Side-chain chemistry of a minibinder against a molybdopterin synthase subunit

The chemical problem at this site is how to cover exposed hydrophobic side chains while also accommodating the charged groups beside them, which give up water reluctantly. The target is the bacterial molybdopterin synthase sulfur carrier subunit, and its partner is a helical minibinder of 65 residues. Every structure and outcome here reflects a prediction model's view of the interface, not a lab measurement.

Target sequence: MEVKVLFFASIRDITGMQNIGLQLADDTTVSGLRKELIRKYPKLKCTDTKCAVAVNQEYVADDQILSNGDEVALIPPVSGG

Starting binder: PSATPAELEAMRESIEINRAGLAMLRRMVREDPVDGGDPAFPAFVVRFGRRHEQNIAEYERLAAQ

Predicted complex (target, then binder):
Amino acid sequence: MEVKVLFFASIRDITGMQNIGLQLADDTTVSGLRKELIRKYPKLKCTDTKCAVAVNQEYVADDQILSNGDEVALIPPVSGG
Amino acid sequence: PSATPAELEAMRESIEINRAGLAMLRRMVREDPVDGGDPAFPAFVVRFGRRHEQNIAEYERLAAQ
Repeated sequence: MEVKVLFFASIRDITGMQNIGLQLADDTTVSGLRKELIRKYPKLKCTDTKCAVAVNQEYVADDQILSNGDEVALIPPVSGG
Repeated sequence: PSATPAELEAMRESIEINRAGLAMLRRMVREDPVDGGDPAFPAFVVRFGRRHEQNIAEYERLAAQ
């Protein structure tokens, strides 16, 4: 299956891309998506556990199963520090 | 078909999580446009807000049944 991954702010700067299409095995979870993104973009450590993930404009847990055509947005952490 | 009390509570919890998330996204657009300075991010936040409103309306529709 394929999903569209959106990159914003510092995440966009790290990947050099506004968005990508990502081919995934069927029944891949958000957790699996994070691991695949880190494999593709090793500098993208914030996808490990710190960035929130929105699927089709809703915040989701890491155990959410993805579907073909989903839009997945990585939300960079807001840090005060 | 009508939603059970457990299903309605799950929808309410999701709406509250996304209300907080939307508030944070709007703050990012308003207060630090350099981090979200790409025009795609403000547009995404608008779409997030529209989805949030749709989810509230669906919840209210199911709760009224």

At the start, the binder's third helix lays Phe41 against target Phe8, Phe44 against target Phe8, Ala73 and Ile75, and Phe48 along target Gln57, Glu58 and Tyr59. Binder Arg47, Arg51 and Asp38 form salt bridges with target Glu71, Glu58 and Arg12, respectively. All substitutions are in the binder, and each variant is built from and compared with the incumbent, the best design so far.

With Asp35 to Phe, the binder is predicted to perform better against the target than the starting design. The aspartate, in the second helix, only grazes target Ala9, whereas the ring packs against target Ala9 and Pro76. Binder Val34 and Ala40 also gain contact with target Ala9 and Phe8, respectively. This nonpolar patch probably suits a ring better than a carboxylate, and Phe35 is carried forward.

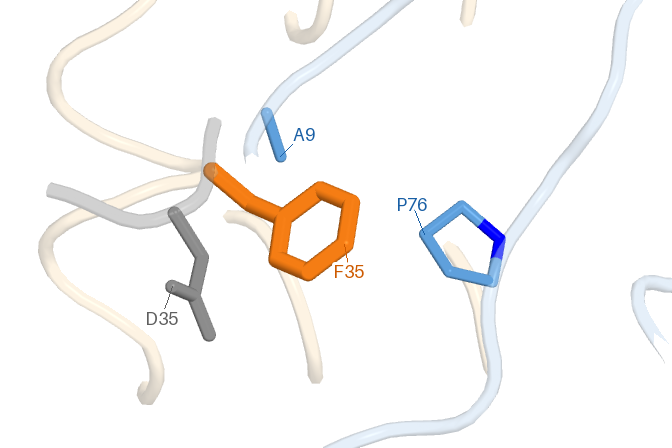
Asp35 to Phe beside target Ala9 and Pro76, with the old side chain gray, the new one orange and target residues blue. In every panel, a dashed line is a polar contact in that particular model; the text counts only contacts that most of the models share.

Under Ser14 to Asn, predicted affinity holds about steady. The first-helix serine hardly reaches target Glu58, while the longer amide hydrogen bonds to it. That bond may merely replace one with water, and the incumbent stays.

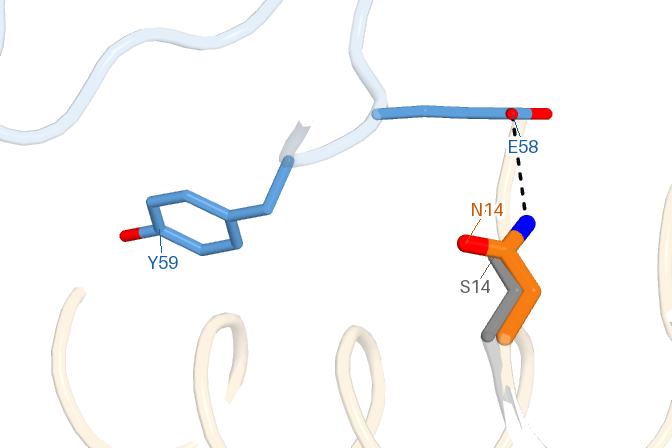
Ser14 to Asn, with target Glu58 and Tyr59.

Together, Asp35's replacement Phe35 to His, Phe41 to Ile and Arg47 to Gln seem to strongly disfavor complex formation in the model. No reliable pose emerges, so only the old contacts offer clues. The substitutions put a more polar ring by target Ala9 and Pro76, remove an aromatic partner of target Phe8, and neutralize the charge paired with target Glu71. Any of these could contribute, and none is kept.

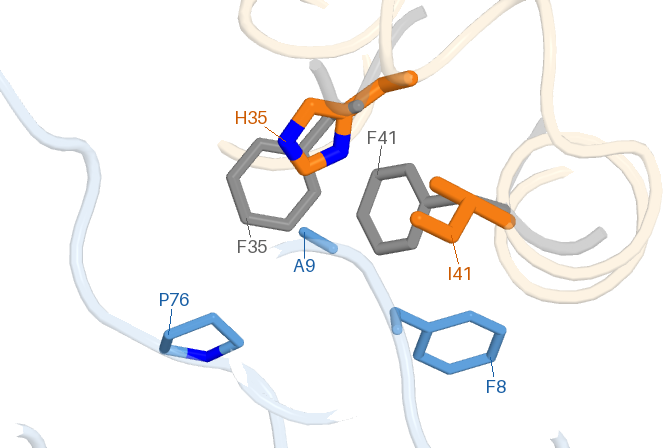
Phe35 to His and Phe41 to Ile, laid onto the earlier pose near target Phe8, Ala9 and Pro76.

Combining Phe41 to Leu, Phe44 to Ala and Phe48 to Tyr gives a binder predicted to be far looser than the incumbent. The model cannot place it with confidence. Alanine is too short to span target Phe8, Ala73 and Ile75 as the ring does, which is a plausible cost, but the neighboring rings of the third helix change too and may share the blame.

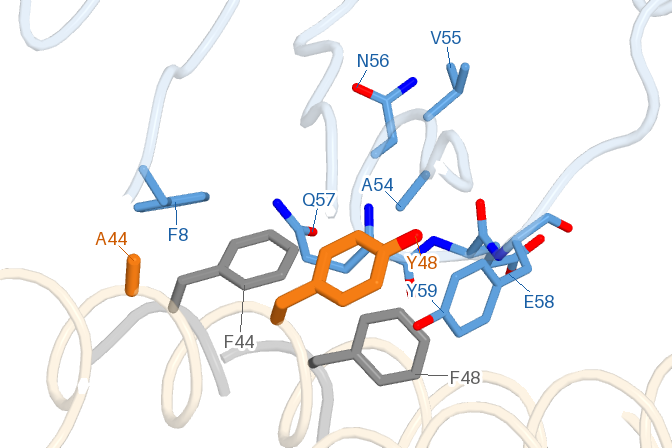
Phe48 to Tyr and Phe44 to Ala, overlaid on the earlier pose with target Phe8, Gln57, Glu58 and Tyr59.

For Val34 to Trp, Asp38 to Ser and Phe48 to Trp, the model reports greatly impaired binding. In the incumbent, Val34 rests on target Ala9, and the loop residue Asp38 hydrogen bonds to that alanine's backbone while pairing with target Arg12. Serine gives up the charge, and the tryptophans may crowd the interface, though the new pose is too uncertain to confirm either explanation.

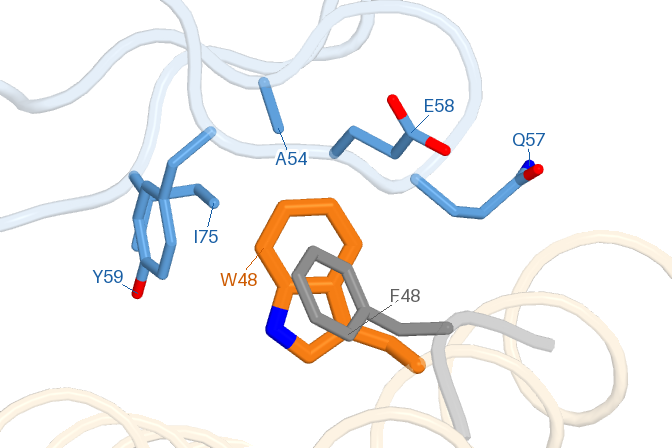
Phe48 to Trp among target Ala54, Gln57, Glu58, Tyr59 and Ile75.

The computed outcome of Asn18 to Val, Met28 to Trp and Phe44 to Asn is a large loss of target engagement. There is no dependable structure to inspect. Valine cannot make the hydrogen bond from binder Asn18 to the backbone of target Tyr59, tryptophan adds bulk where methionine meets target Val78, and asparagine brings a polar group to the hydrophobic patch around target Ala73. Their effects cannot be separated.

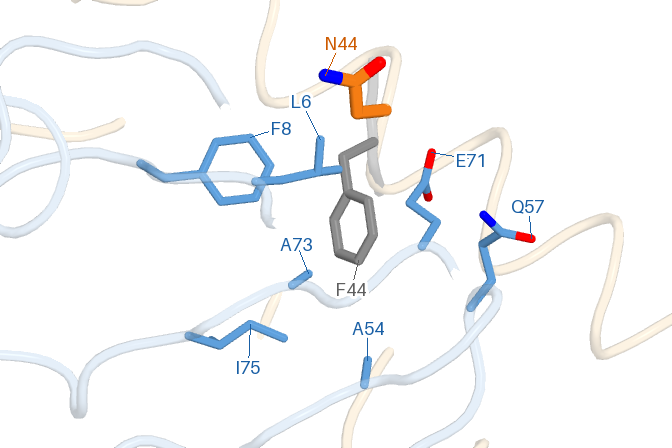
Phe44 to Asn, superimposed on the earlier pose with target Leu6, Phe8, Ala73 and Ile75.

The variant carrying Leu25 to Phe, Phe44 to Val and Phe48 to Glu is predicted to perform far worse than the incumbent. Its placement is unresolved. Binder Leu25 and Phe44 both normally touch target Ile75, so that packing is altered from two sides. Glutamate at binder position 48 would also sit next to target Glu58, suggesting repulsion as a further cost.

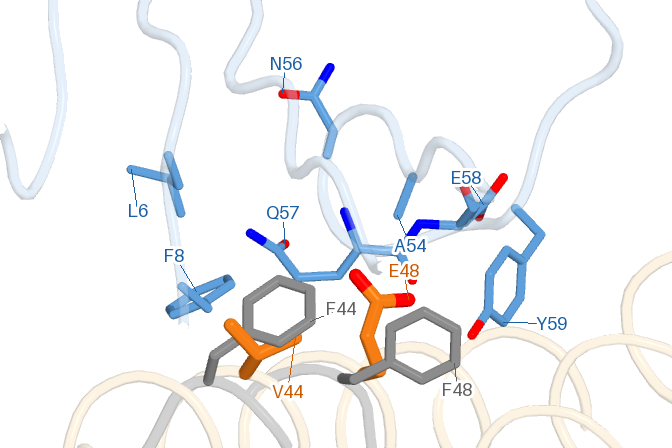
Phe48 to Glu and Phe44 to Val, laid onto the earlier pose with target Phe8, Gln57, Glu58 and Tyr59.

Under Phe41 to Tyr alone, predicted affinity goes down sharply. The original ring packs against target Phe8, and adding just a hydroxyl leaves the model without a convincing complex. Perhaps that hydroxyl has no room or no hydrogen bond partner there. Whatever the cause, the loss belongs to this one position, and Phe41 stays.

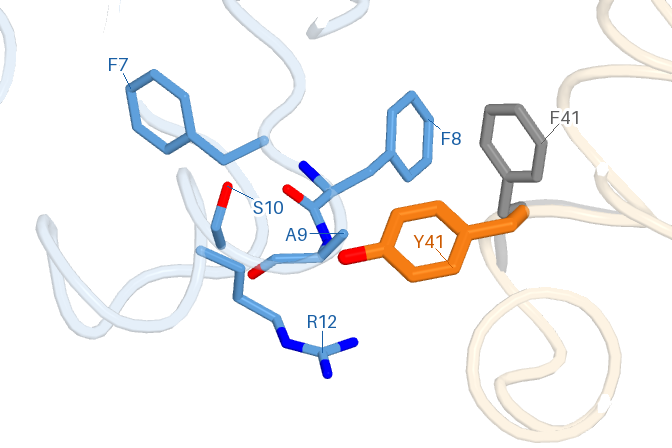
Phe41 to Tyr, overlaid on the earlier pose beside target Phe7, Phe8, Ala9 and Arg12.

Relative to the incumbent, Asp38 to Ser, Ala40 to Asp and Phe41 to Trp are predicted to strongly disfavor complex formation. Ser38 loses the salt bridge to target Arg12 and the hydrogen bond to the backbone of target Ala9. Binder Asp40 picks up the arginine and Trp41 still meets target Phe8, but binder Phe44 loses target Ile75. The replacement salt bridge apparently cannot make up for the other changes.

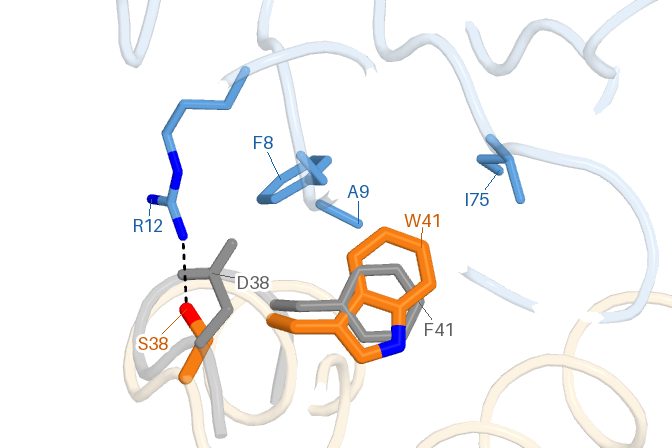
Asp38 to Ser and Phe41 to Trp, with target Phe8, Ala9, Arg12 and Ile75.

With Phe35 to Tyr, Phe44 to Tyr and Asn55 to Glu, the expected result is a looser binder than the incumbent. Tyr35 keeps the old packing, while Tyr44 trades target Ile75 for target Leu6 and Gln57. Glu55 replaces a hydrogen bond to target Glu58 with a nearby like charge, and binder Arg51 loses its bond to the backbone of target Asn56. Repulsion is a reasonable suspect, although the shifted ring may matter too.

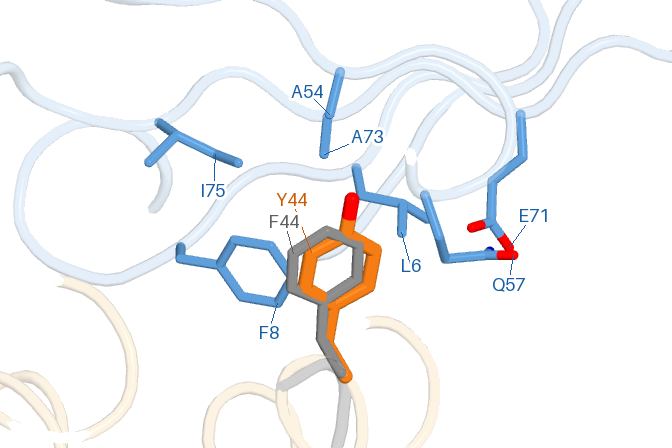
Phe44 to Tyr among target Leu6, Phe8, Gln57, Ala73 and Ile75.

For Asp38 to Tyr, the model returns severely impaired binding. The ring lies against target Phe8 and Arg12, but the salt bridge and the hydrogen bond to the backbone of target Ala9 disappear, and binder Ala40 comes away from target Phe8. Aromatic packing seems a poor exchange for the aspartate's polar contacts, which may hold this loop in position.

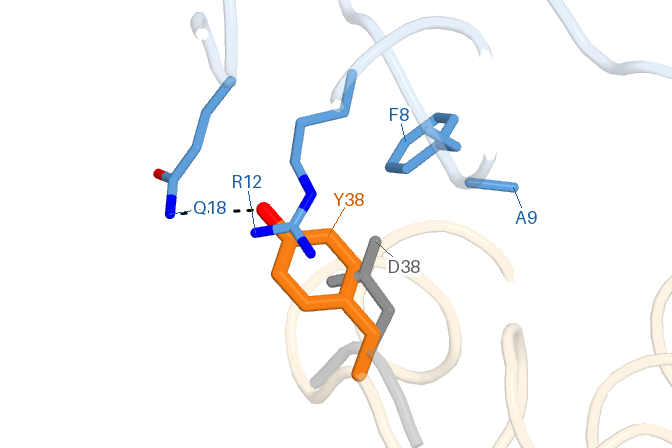
Asp38 to Tyr, with target Phe8, Ala9, Arg12 and Gln18.

The predicted effect of Gly21 to Val, Phe35 to Trp and Phe41 to Leu on engagement is a heavy loss. No trustworthy pose is found. Valine adds a side chain where glycine skims target Tyr59, tryptophan enlarges the ring at target Ala9 and Pro76, and leucine removes the ring facing target Phe8. The result fits the sensitivity of binder position 41 without singling it out.

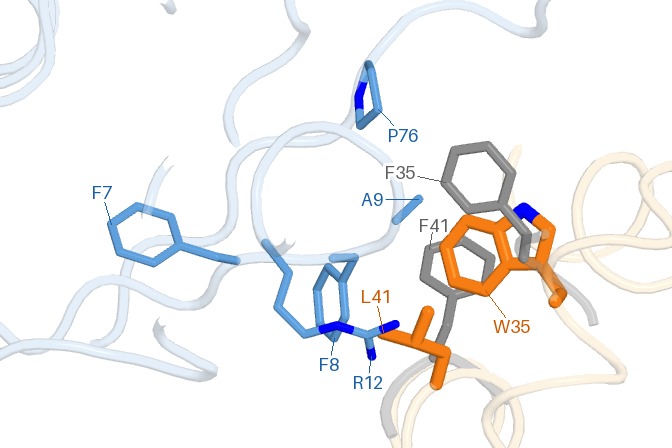
Phe35 to Trp and Phe41 to Leu, superimposed on the earlier pose with target Phe8, Ala9 and Pro76.

The Glu13 to Arg form is predicted to perform on a par with the incumbent. Neither side chain makes a lasting target contact from this first-helix position, which probably explains why even a charge reversal matters little. Glu13 is retained.

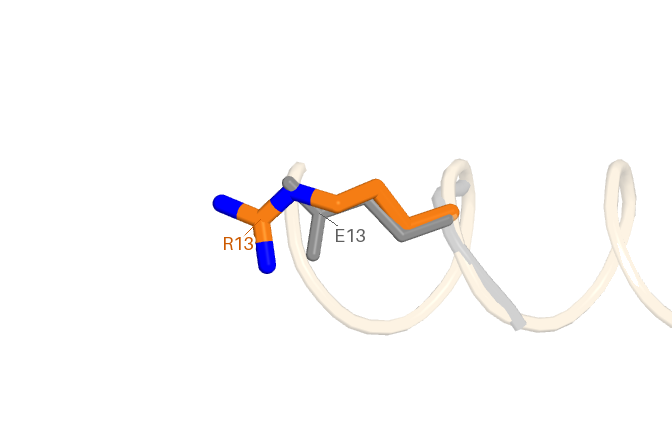
Glu13 to Arg, with no target residue close enough to draw.

Under Ile17 to Phe, Phe48 to Met and Arg51 to Glu, computed affinity drops steeply. Phe17 gains packing on target Tyr59, and Met48 keeps the old ring's partners while adding target Ala54. Glu51, however, loses the hydrogen bond to the backbone of target Asn56 and faces target Glu58 with a like charge in place of a salt bridge. That reversal may outweigh the added packing, though it is not tested alone.

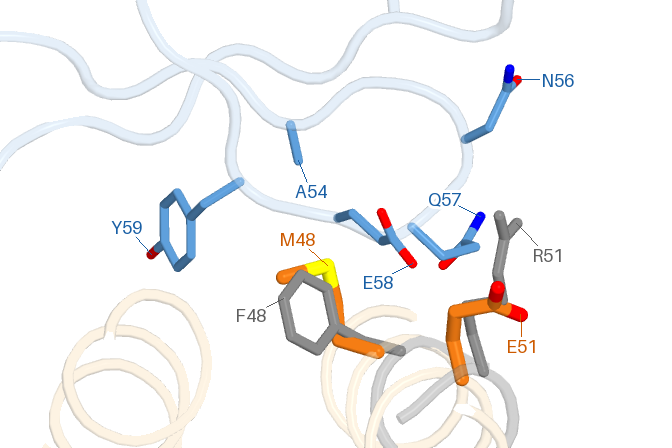
Phe48 to Met and Arg51 to Glu, with target Ala54, Asn56, Gln57, Glu58 and Tyr59.

On its own, Ala40 to Asp seems to favor complex formation in the model. This loop residue keeps its contact with target Phe8 and adds a hydrogen bond to target Gln18, while binder Asp38 and Pro39 gain packing on target Phe8 and Arg12, respectively. The loop appears to seat more closely, and Asp40 joins the incumbent. Its earlier appearance alongside Ser38 and Trp41 shows how a combination can hide a useful substitution.

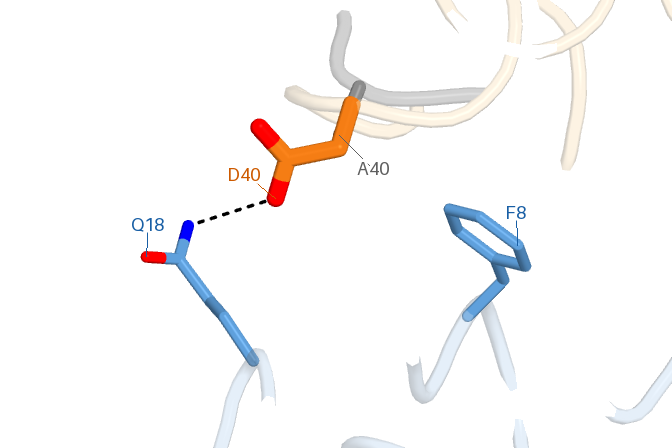
Ala40 to Asp beside target Phe8 and Gln18.

Pro33 to Glu yields a binder predicted to be looser than the incumbent. Neither residue touches the target consistently, so the contacts do not explain this. Proline's restricted backbone might help shape the second helix, and it is kept.

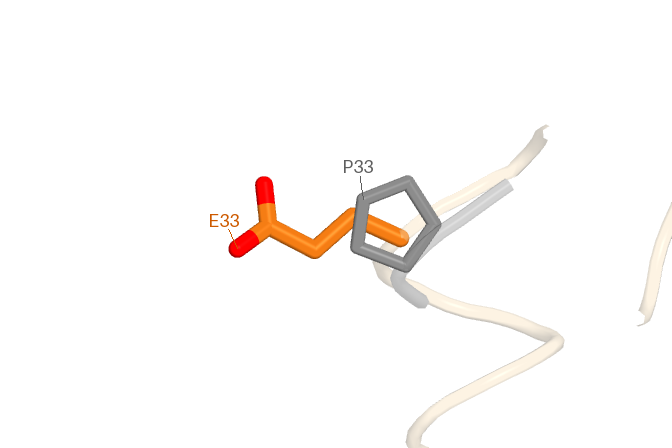
Pro33 to Glu, with no target residue near enough to show.

For Ser14 to Asn, Met24 to Glu and Val34 to Ala, the model reports improved binding. Asn14 has no stable target contact this time, Glu24 only brushes target Val78 where methionine had no steady partner, and Ala34 touches target Ala9 less than valine does. These contacts offer no clear reason for the gain, and no single substitution can take the credit. All three are carried forward.

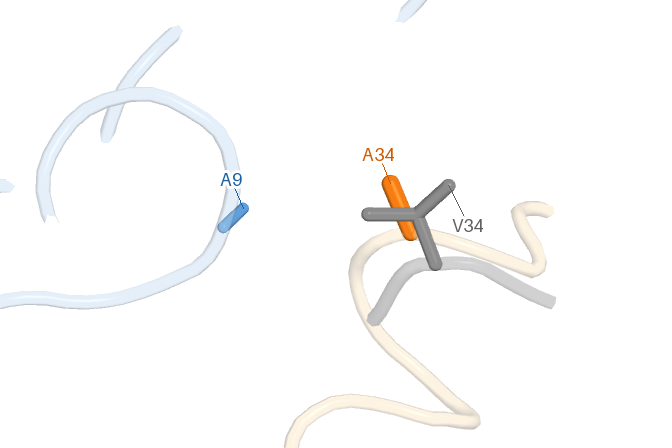
Val34 to Ala next to target Ala9.

The modelled outcome of Glu16 to Leu is essentially no change in engagement. Neither residue at this first-helix position holds a contact with the target, so the added hydrophobic surface presumably has nothing to cover. The substitution is not adopted.

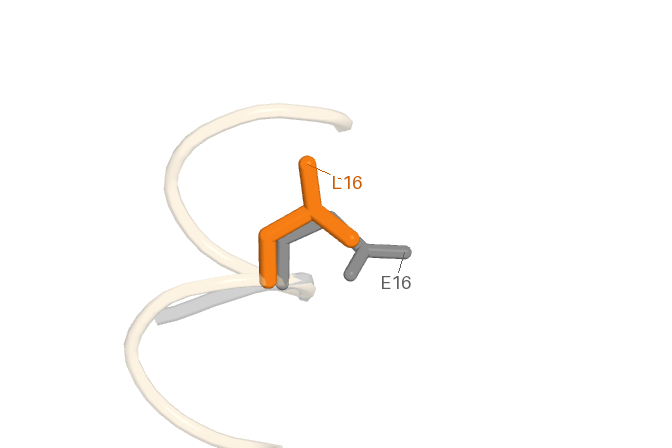
Glu16 to Leu, with no target residue within drawing range.

The best design overall therefore carries Ser14 to Asn, Met24 to Glu, Val34 to Ala, Asp35 to Phe and Ala40 to Asp. It is predicted to bind far better than the start, and its interface is modelled with confidence.

Final binder: PSATPAELEAMRENIEINRAGLAELRRMVREDPAFGGDPDFPAFVVRFGRRHEQNIAEYERLAAQ

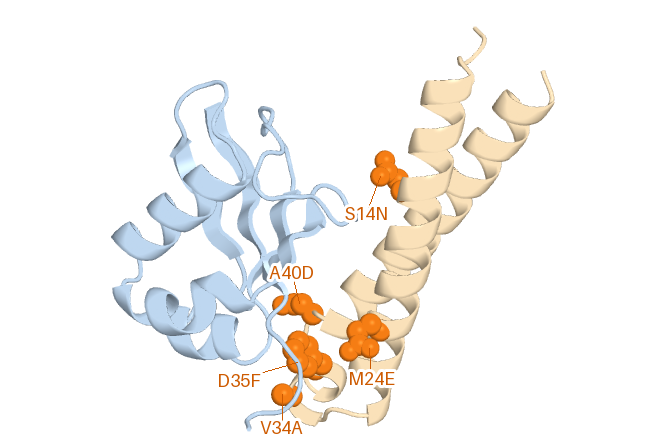
The whole final complex, with the target pale blue, the binder pale orange and side chains that differ from the start as orange spheres.

The predictions favor an interface built around phenylalanines. Binder Phe35 covers target Ala9, Pro76 and Pro77, Phe41 meets target Phe8, Phe44 spans target Leu6, Phe8, Ala73 and Ile75, and Phe48 lies along target Gln57 through Tyr59. Single substitutions support the choices at positions 35 and 41, while the case for 44 and 48 rests on combined variants. Binder Leu25 and Met28 extend the nonpolar surface over target Ile75 and Val78.

Around those rings, the predictions favor matched polar groups. The binder loop does best with Asp38 and Asp40, both paired with target Arg12 in the final model. The target's acidic side is met by binder Arg47 at target Glu71 and by binder Arg51 and Asn55 at target Glu58, while binder Asn18, Asp32, Asp38 and Arg51 hydrogen bond to the target backbone. The predictions argue against placing acids near target Glu58, trading binder Asp38 for a ring, replacing Pro33 with glutamate, or altering the interface phenylalanines, where at position 41 even an added hydroxyl is costly.